Biochemist: What is the target, and what does the starting design look like?

Structural biologist: The target is a YpoC-like domain-containing protein from Bacillales, possibly a single domain of it, and the design is a 94-residue minibinder. All the structures and effects here are model predictions, untested by experiment.

Biochemist: So we have this target sequence: MPIDGKRFDKEALSPYFTDWETKRETIEALYAQKDKRAAEKMRDAVEMYERLLELGGVETDVRSGREVYRLSPLNGDERLEFVKAKLTSHYAYVQLDALFGEMKKKAARLAVRLK

And this starting binder: SKEELEFLKEELRRIREELRRLFRELFALAALYDFFEFLLDKSKGENKEFLERAAEFFKELSKEAFSFFQEKTDLYEEREKEFEEAEEEIEEEE

Backbone model:
Amino acid sequence: MPIDGKRFDKEALSPYFTDWETKRETIEALYAQKDKRAAEKMRDAVEMYERLLELGGVETDVRSGREVYRLSPLNGDERLEFVKAKLTSHYAYVQLDALFGEMKKKAARLAVRLK
Amino acid sequence: SKEELEFLKEELRRIREELRRLFRELFALAALYDFFEFLLDKSKGENKEFLERAAEFFKELSKEAFSFFQEKTDLYEEREKEFEEAEEEIEEEE
């Protein structure tokens, strides 16, 4: 689905959220075991999260006049930079899980508003 | 009402700034935990008990701070929904 401004397809996003839900328990377990593969899987999840941002499209932030991703959680850029900087830390997983959850809620609200 | 929208807008601003401050505190607590874990890993037995207690202290603080951060995020989302509903009511009246 091309990102051309006024359209939003929540169903195109659903597989990404489902994929996160199926993988998050594995990632949590890898951190608990101090398994270095956790960081590798977290890196893959960050790429998926960034894909979701792109799929949601952009809008103009009234406060700054800059374009922002429609699905970005509050303070999302700074929080994501923390995740990327701390992939070996369980706290990166905790933050990324929160970002996915907030994005899912924003997607649901956006779908209602645009229909 | 337009007065309701301005009130909600200001409340959202206050919560947003609080969330940014809380996130920076979370970042600092995580960094302190990492620092004491690094020192513990390098320790040859000296001060090991202190380093373990310090790391555990910041680990527990991080858990509490994150819980509070999540509560405030939920509040922000609730107020944001209220703002959008009030905004739609005004548009329908026009």

How do they sit together?

Structural biologist: The binder lays two helices across a mostly helical site. On its first helix, F23 rests against the target's E78, R79, F82 and Q95, F27 meets F82, and R24 and D34 form salt bridges with target E78 and K86. On its second, S62 and F66 touch target Y91 and V94. Farther along, the binder's acidic D74, E77, E80 and E84 face the target's basic K105, R109 and R113.

Biochemist: What does D34K do, on the first helix?

Structural biologist: It is predicted to weaken binding greatly. The aspartate pairs with target K86, whereas the lysine ends up near target K105, a like charge, with the binder in a different pose. Reversing the charge beside a target lysine plausibly disfavors the original placement. The starting design remains the running best.

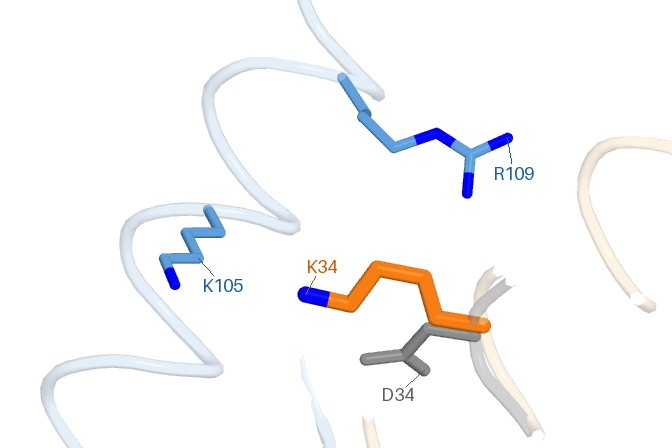
D34K near target K105 and R109, with the old binder laid onto the new pose; in the close-ups the old side chain is gray, the new one orange and target residues blue. These views use one predicted model apiece and draw its polar contacts as dashes; the text goes by what most predictions agree on, which may be fewer bonds.

Biochemist: How about S62I, D74N and E77Q together, on the second helix?

Structural biologist: That variant ranks far worse. S62 touches target Y91 beforehand, and both acids form salt bridges with target K105, but afterward no reliable placement emerges for the binder. Neutralizing both partners of that lysine could be costly, though the isoleucine may contribute too.

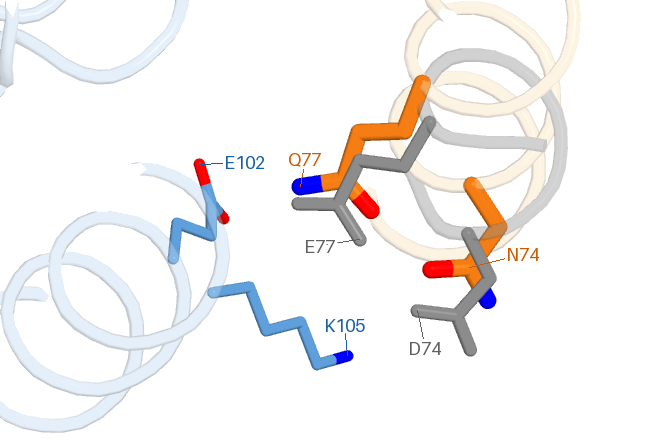
E77Q and D74N, shown with target E102 and K105.

Biochemist: And Q70D alone?

Structural biologist: A large predicted loss. Neither side chain touches the target consistently, and binder F66 even gains a contact with target Y91, so the contacts don't explain it. Aspartate is a poorer helix former than glutamine and would bring negative charge toward target E102, but those are only possible reasons.

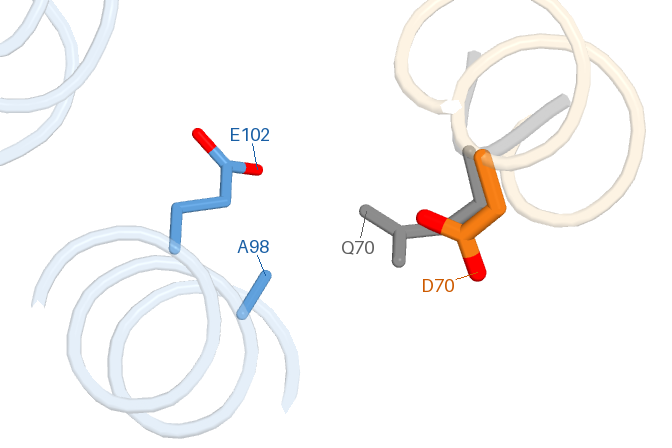
Q70D, shown with target A98 and E102.

Biochemist: What happens with L19F, A30L and E88N?

Structural biologist: The combination ranks worse. At position 19, phenylalanine extends the leucine's contact with target L74 to N75 and R79. L30 meets target F82 and Y91 just as the alanine does, and position 88 only grazes target R113 either way. Binder E80 gains a salt bridge with K106, but binder F23 loses Q95 and F69 loses R79. The added bulk may disturb neighboring packing, although no single substitution can be blamed.

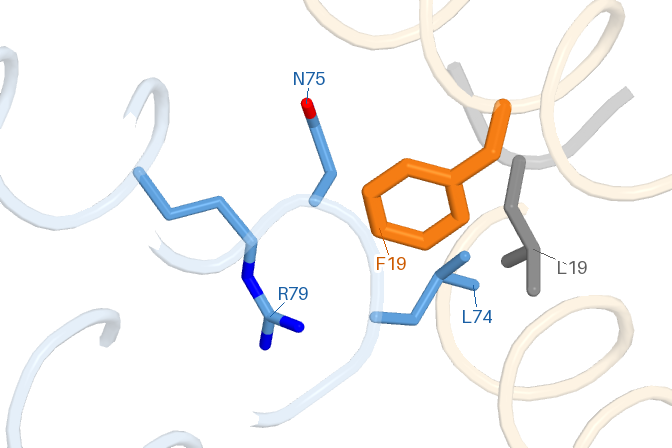
L19F, shown with target L74, N75 and R79.

Biochemist: What about R20K, on the first helix?

Structural biologist: It is predicted to be tolerated, with no real change in rank. The arginine just brushes target N75, while the lysine, also long and positive, settles against it. Binder F27 picks up target K86, and D34 loses its salt bridge to that residue, which suggests this particular bridge is dispensable. The running best is unchanged.

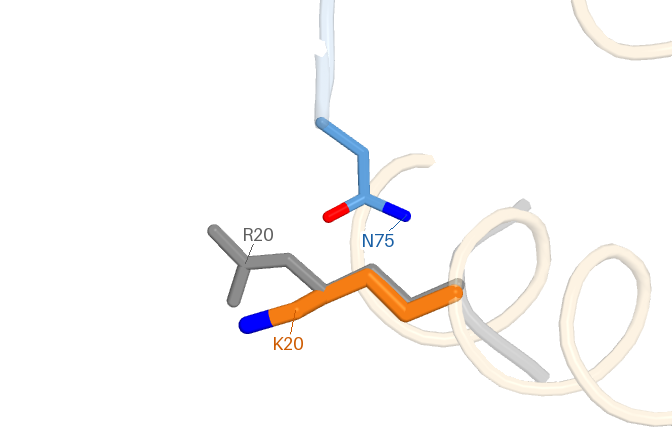
R20K beside target N75.

Biochemist: How does a variant with D74E, Y76W and E84D fare?

Structural biologist: It ranks about the same and isn't carried forward. Lengthening the acid at 74 gives up the salt bridge with target K105, and W76 lies on target L74 as the tyrosine does. The shorter D84 no longer packs against target R113, but pairs with both R109 and R113, as suits an acid facing arginines. Gains and losses may cancel, or each may be small.

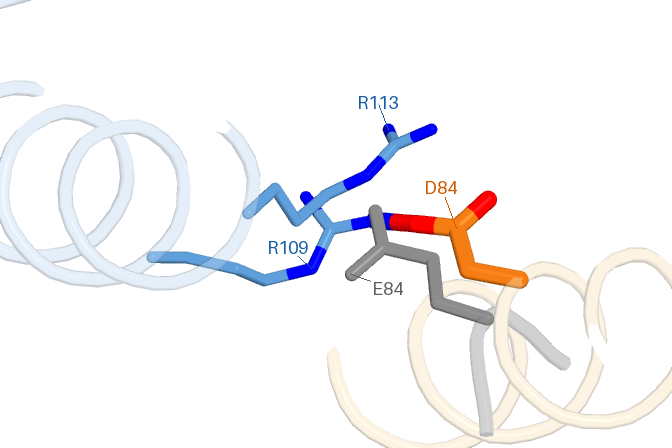
E84D, shown with target R109 and R113.

Biochemist: What does F66W do, on the second helix?

Structural biologist: It is predicted to be severely damaging. The phenylalanine lies against target V94, a good nonpolar match, while the tryptophan variant has no dependable pose. I infer that the broad double ring is too much for the space there.

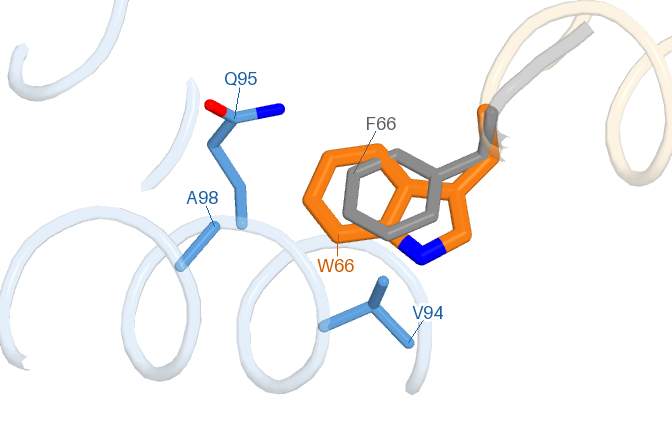
F66W near target V94, Q95 and A98, with the variant laid onto the earlier design's pose.

Biochemist: And R16Q, F66Y and T73H together?

Structural biologist: They are predicted to weaken binding. Q16 keeps the contact with target L74, removes a like-charge pairing with R63 and hydrogen-bonds to N75. Y66 still meets target V94, and H73 adds a hydrogen bond to target E102, which the threonine only rests against. Binder E77 also escapes its like-charge contact with E102. However, binder L19 loses L74 and E84 loses its salt bridge with R113. The new hydrogen bonds don't secure a better design, and the cause of the loss can't be isolated.

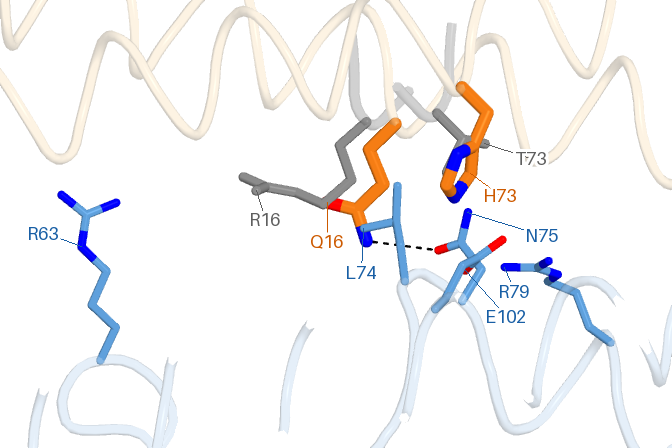
R16Q and T73H, shown with target R63, L74, N75, R79 and E102.

Biochemist: What comes of F27H, F66R and E84Y?

Structural biologist: No appreciable predicted gain or loss, so the starting design stays the running best. H27 keeps a ring against target F82. R66 still reaches target V94, perhaps because arginine's long, flexible stem can stand in for a nonpolar surface. Y84 lies against target R113 without the salt bridge. The bridge from binder D34 to K86 goes, as does the repulsive pairing of binder E77 with E102. All the substituted positions keep their packing partners, which may be why the set is tolerated.

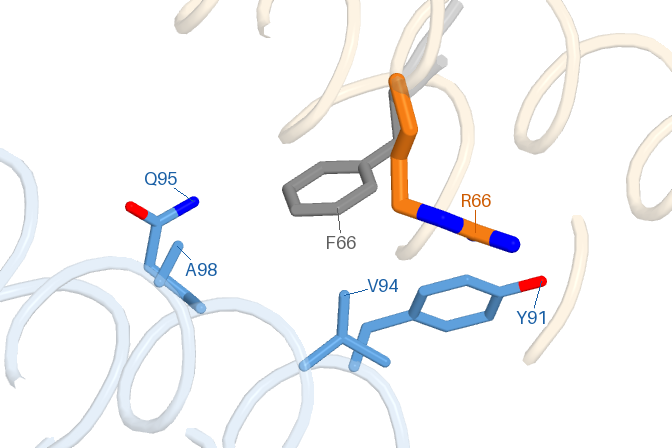
F66R, shown with target Y91, V94, Q95 and A98.

Biochemist: How about K59N?

Structural biologist: It ranks essentially level and isn't kept. The lysine scarcely reaches target Y91, and the asparagine forms a hydrogen bond with it. Such a bond may be worth little when water can satisfy the same groups.

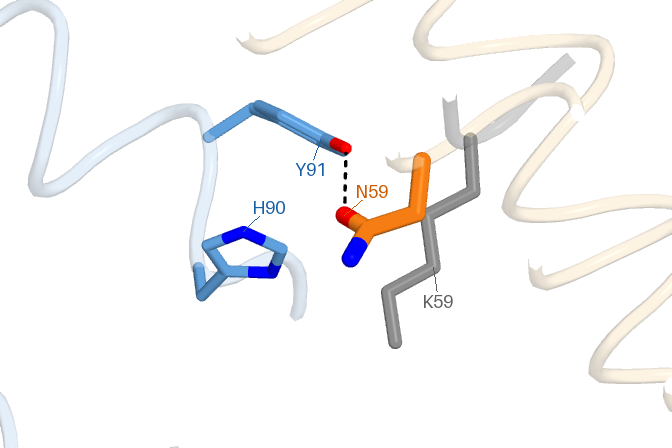
K59N, shown with target H90 and Y91.

Biochemist: And S62F, nearby on that helix?

Structural biologist: That is predicted to strengthen binding, and it becomes the running best. The serine touches only target Y91, whereas the phenylalanine covers both Y91 and V94. A flat, nonpolar ring probably buries this aromatic and aliphatic patch better than a small hydroxyl side chain can. Elsewhere, binder F27 gains target K86 while D34 gives up its salt bridge there.

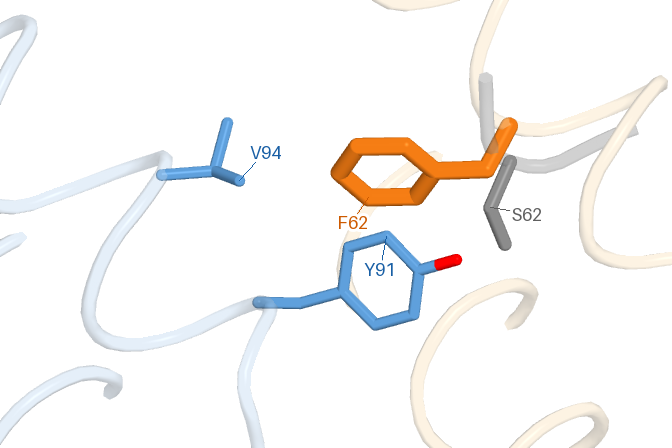
S62F, shown with target Y91 and V94.

Biochemist: From there, what does F62I do?

Structural biologist: It ranks worse, so F62 stays. Isoleucine keeps the contact with target Y91 but loses V94. Being hydrophobic seems insufficient here; the ring's reach and shape probably matter.

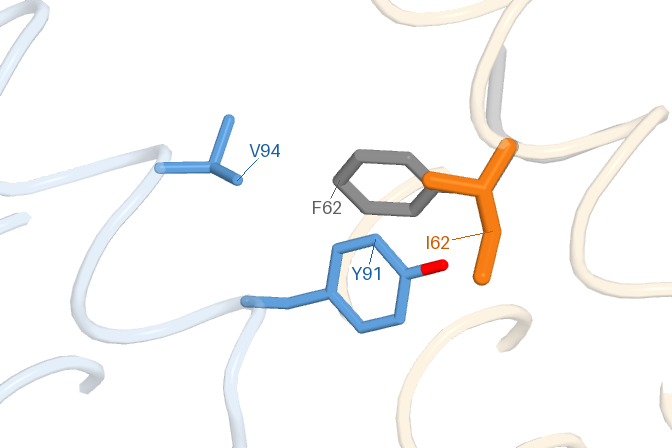
F62I, shown with target Y91 and V94.

Biochemist: What about adding R20K, K81L and E84D?

Structural biologist: Together they are predicted to be advantageous, and all join F62 in the new running best. K20 lies against target N75, as the arginine does in this background, and position 81 only skims target R109 before and after. Where E84 forms salt bridges with R109 and R113, D84 keeps the first and packs against R113. Binder E80 now also packs on R109, E77 sheds its like-charge contact with E102, and F27 loses K86.

The acidic stretch may fit the target's basic helix better, but no substitution earns the credit alone. On the starting design, R20K is neutral and E84D belongs to a neutral set, while K81L has no separate variant.

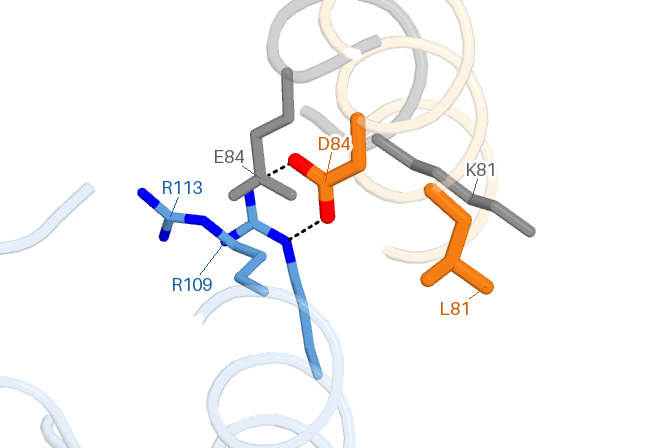
E84D and K81L, shown with target R109 and R113.

Biochemist: What does L26F do, on the first helix?

Structural biologist: It brings a large predicted loss and is dropped. The leucine has no consistent target contact, while the phenylalanine reaches target F82 and Q95. Binder F23 already touches both, so another ring may crowd the region or upset the binder's own packing. The new contacts alone don't account for the result.

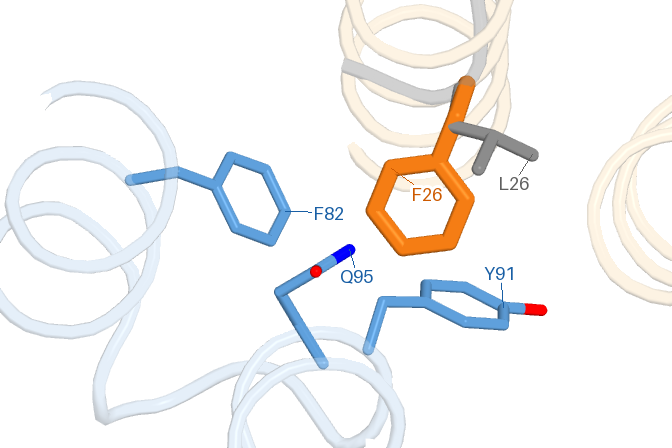
L26F, shown with target F82, Y91 and Q95.

Biochemist: And F66V?

Structural biologist: This variant ranks far worse than the running best. F66 spans target V94 and A98 in this background, and with valine the binder's placement becomes uncertain. Valine is probably too short to cover that surface, and it is less favorable in a helix. Given the tryptophan and arginine variants, the position seems to need reach without excessive width.

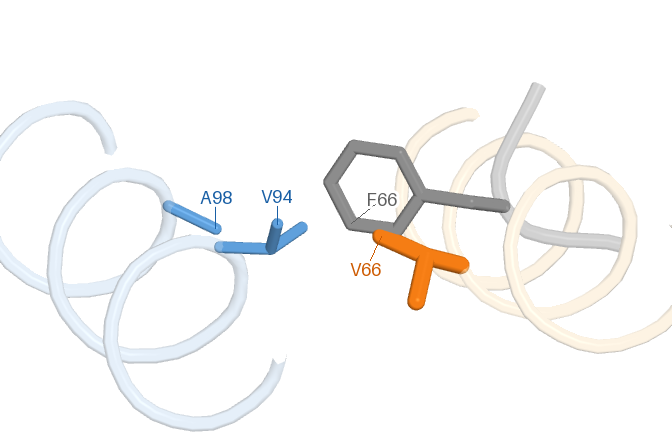
F66V, shown with target V94 and A98.

Biochemist: What about E77Q by itself?

Structural biologist: It is predicted to be tolerated, ranking about the same, and isn't kept. Glutamine loses the salt bridge with target K105 but still lies against that lysine, and it hydrogen-bonds to the backbone of target E102. Binder L81 also settles onto R109. These may offset the lost charge pair, especially with binder D74 still available to K105.

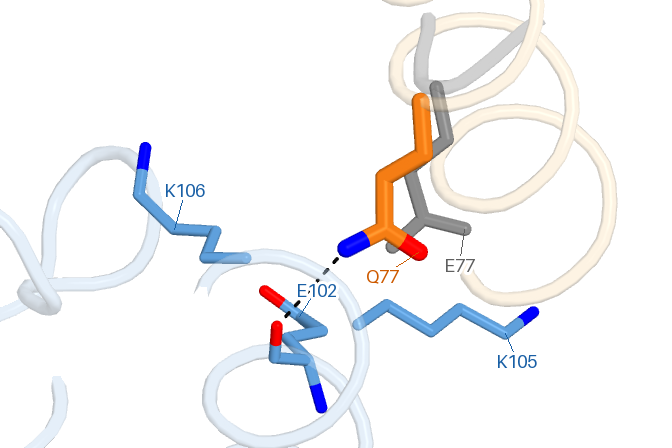
E77Q, shown with target E102, K105 and K106.

Biochemist: Which design comes out best overall?

Structural biologist: The one carrying R20K, S62F, K81L and E84D. It ranks far better than the start, and its predicted interface is confident. Its sequence is: SKEELEFLKEELRRIREELKRLFRELFALAALYDFFEFLLDKSKGENKEFLERAAEFFKELFKEAFSFFQEKTDLYEERELEFDEAEEEIEEEE

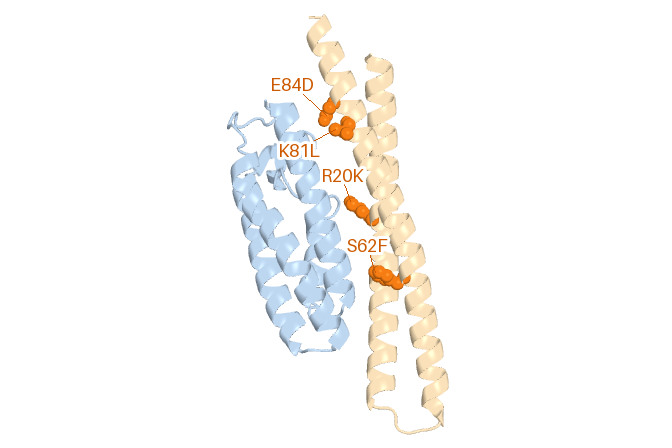
The whole final complex, with the target pale blue, the binder pale orange and the side chains that differ from the start as orange spheres.

Biochemist: So what does this target want from a binder?

Structural biologist: The predictions favor nonpolar cover over the target's F82, Y91, V94 and A98. The clearest preferences are phenylalanine at binder position 62 and a side chain with similar reach at 66. Binder F23, F27, A30 and Y33 complete that surface, with F69 on target R79 and Y76 on target L74, though their individual contributions aren't isolated.

Around it, the favored design pairs binder R24 with target E78 and sets acids at 74, 77, 80 and 84 against target K105, K106, R109 and R113. Individual salt bridges there appear expendable, and extra hydrogen bonds bring no clear predicted gain.

The predictions argue against lysine at binder position 34, aspartate at 70, phenylalanine at 26, isoleucine in place of F62, and tryptophan or valine at 66. Neutralizing both 74 and 77 is also suspect, though that evidence comes from a combined variant.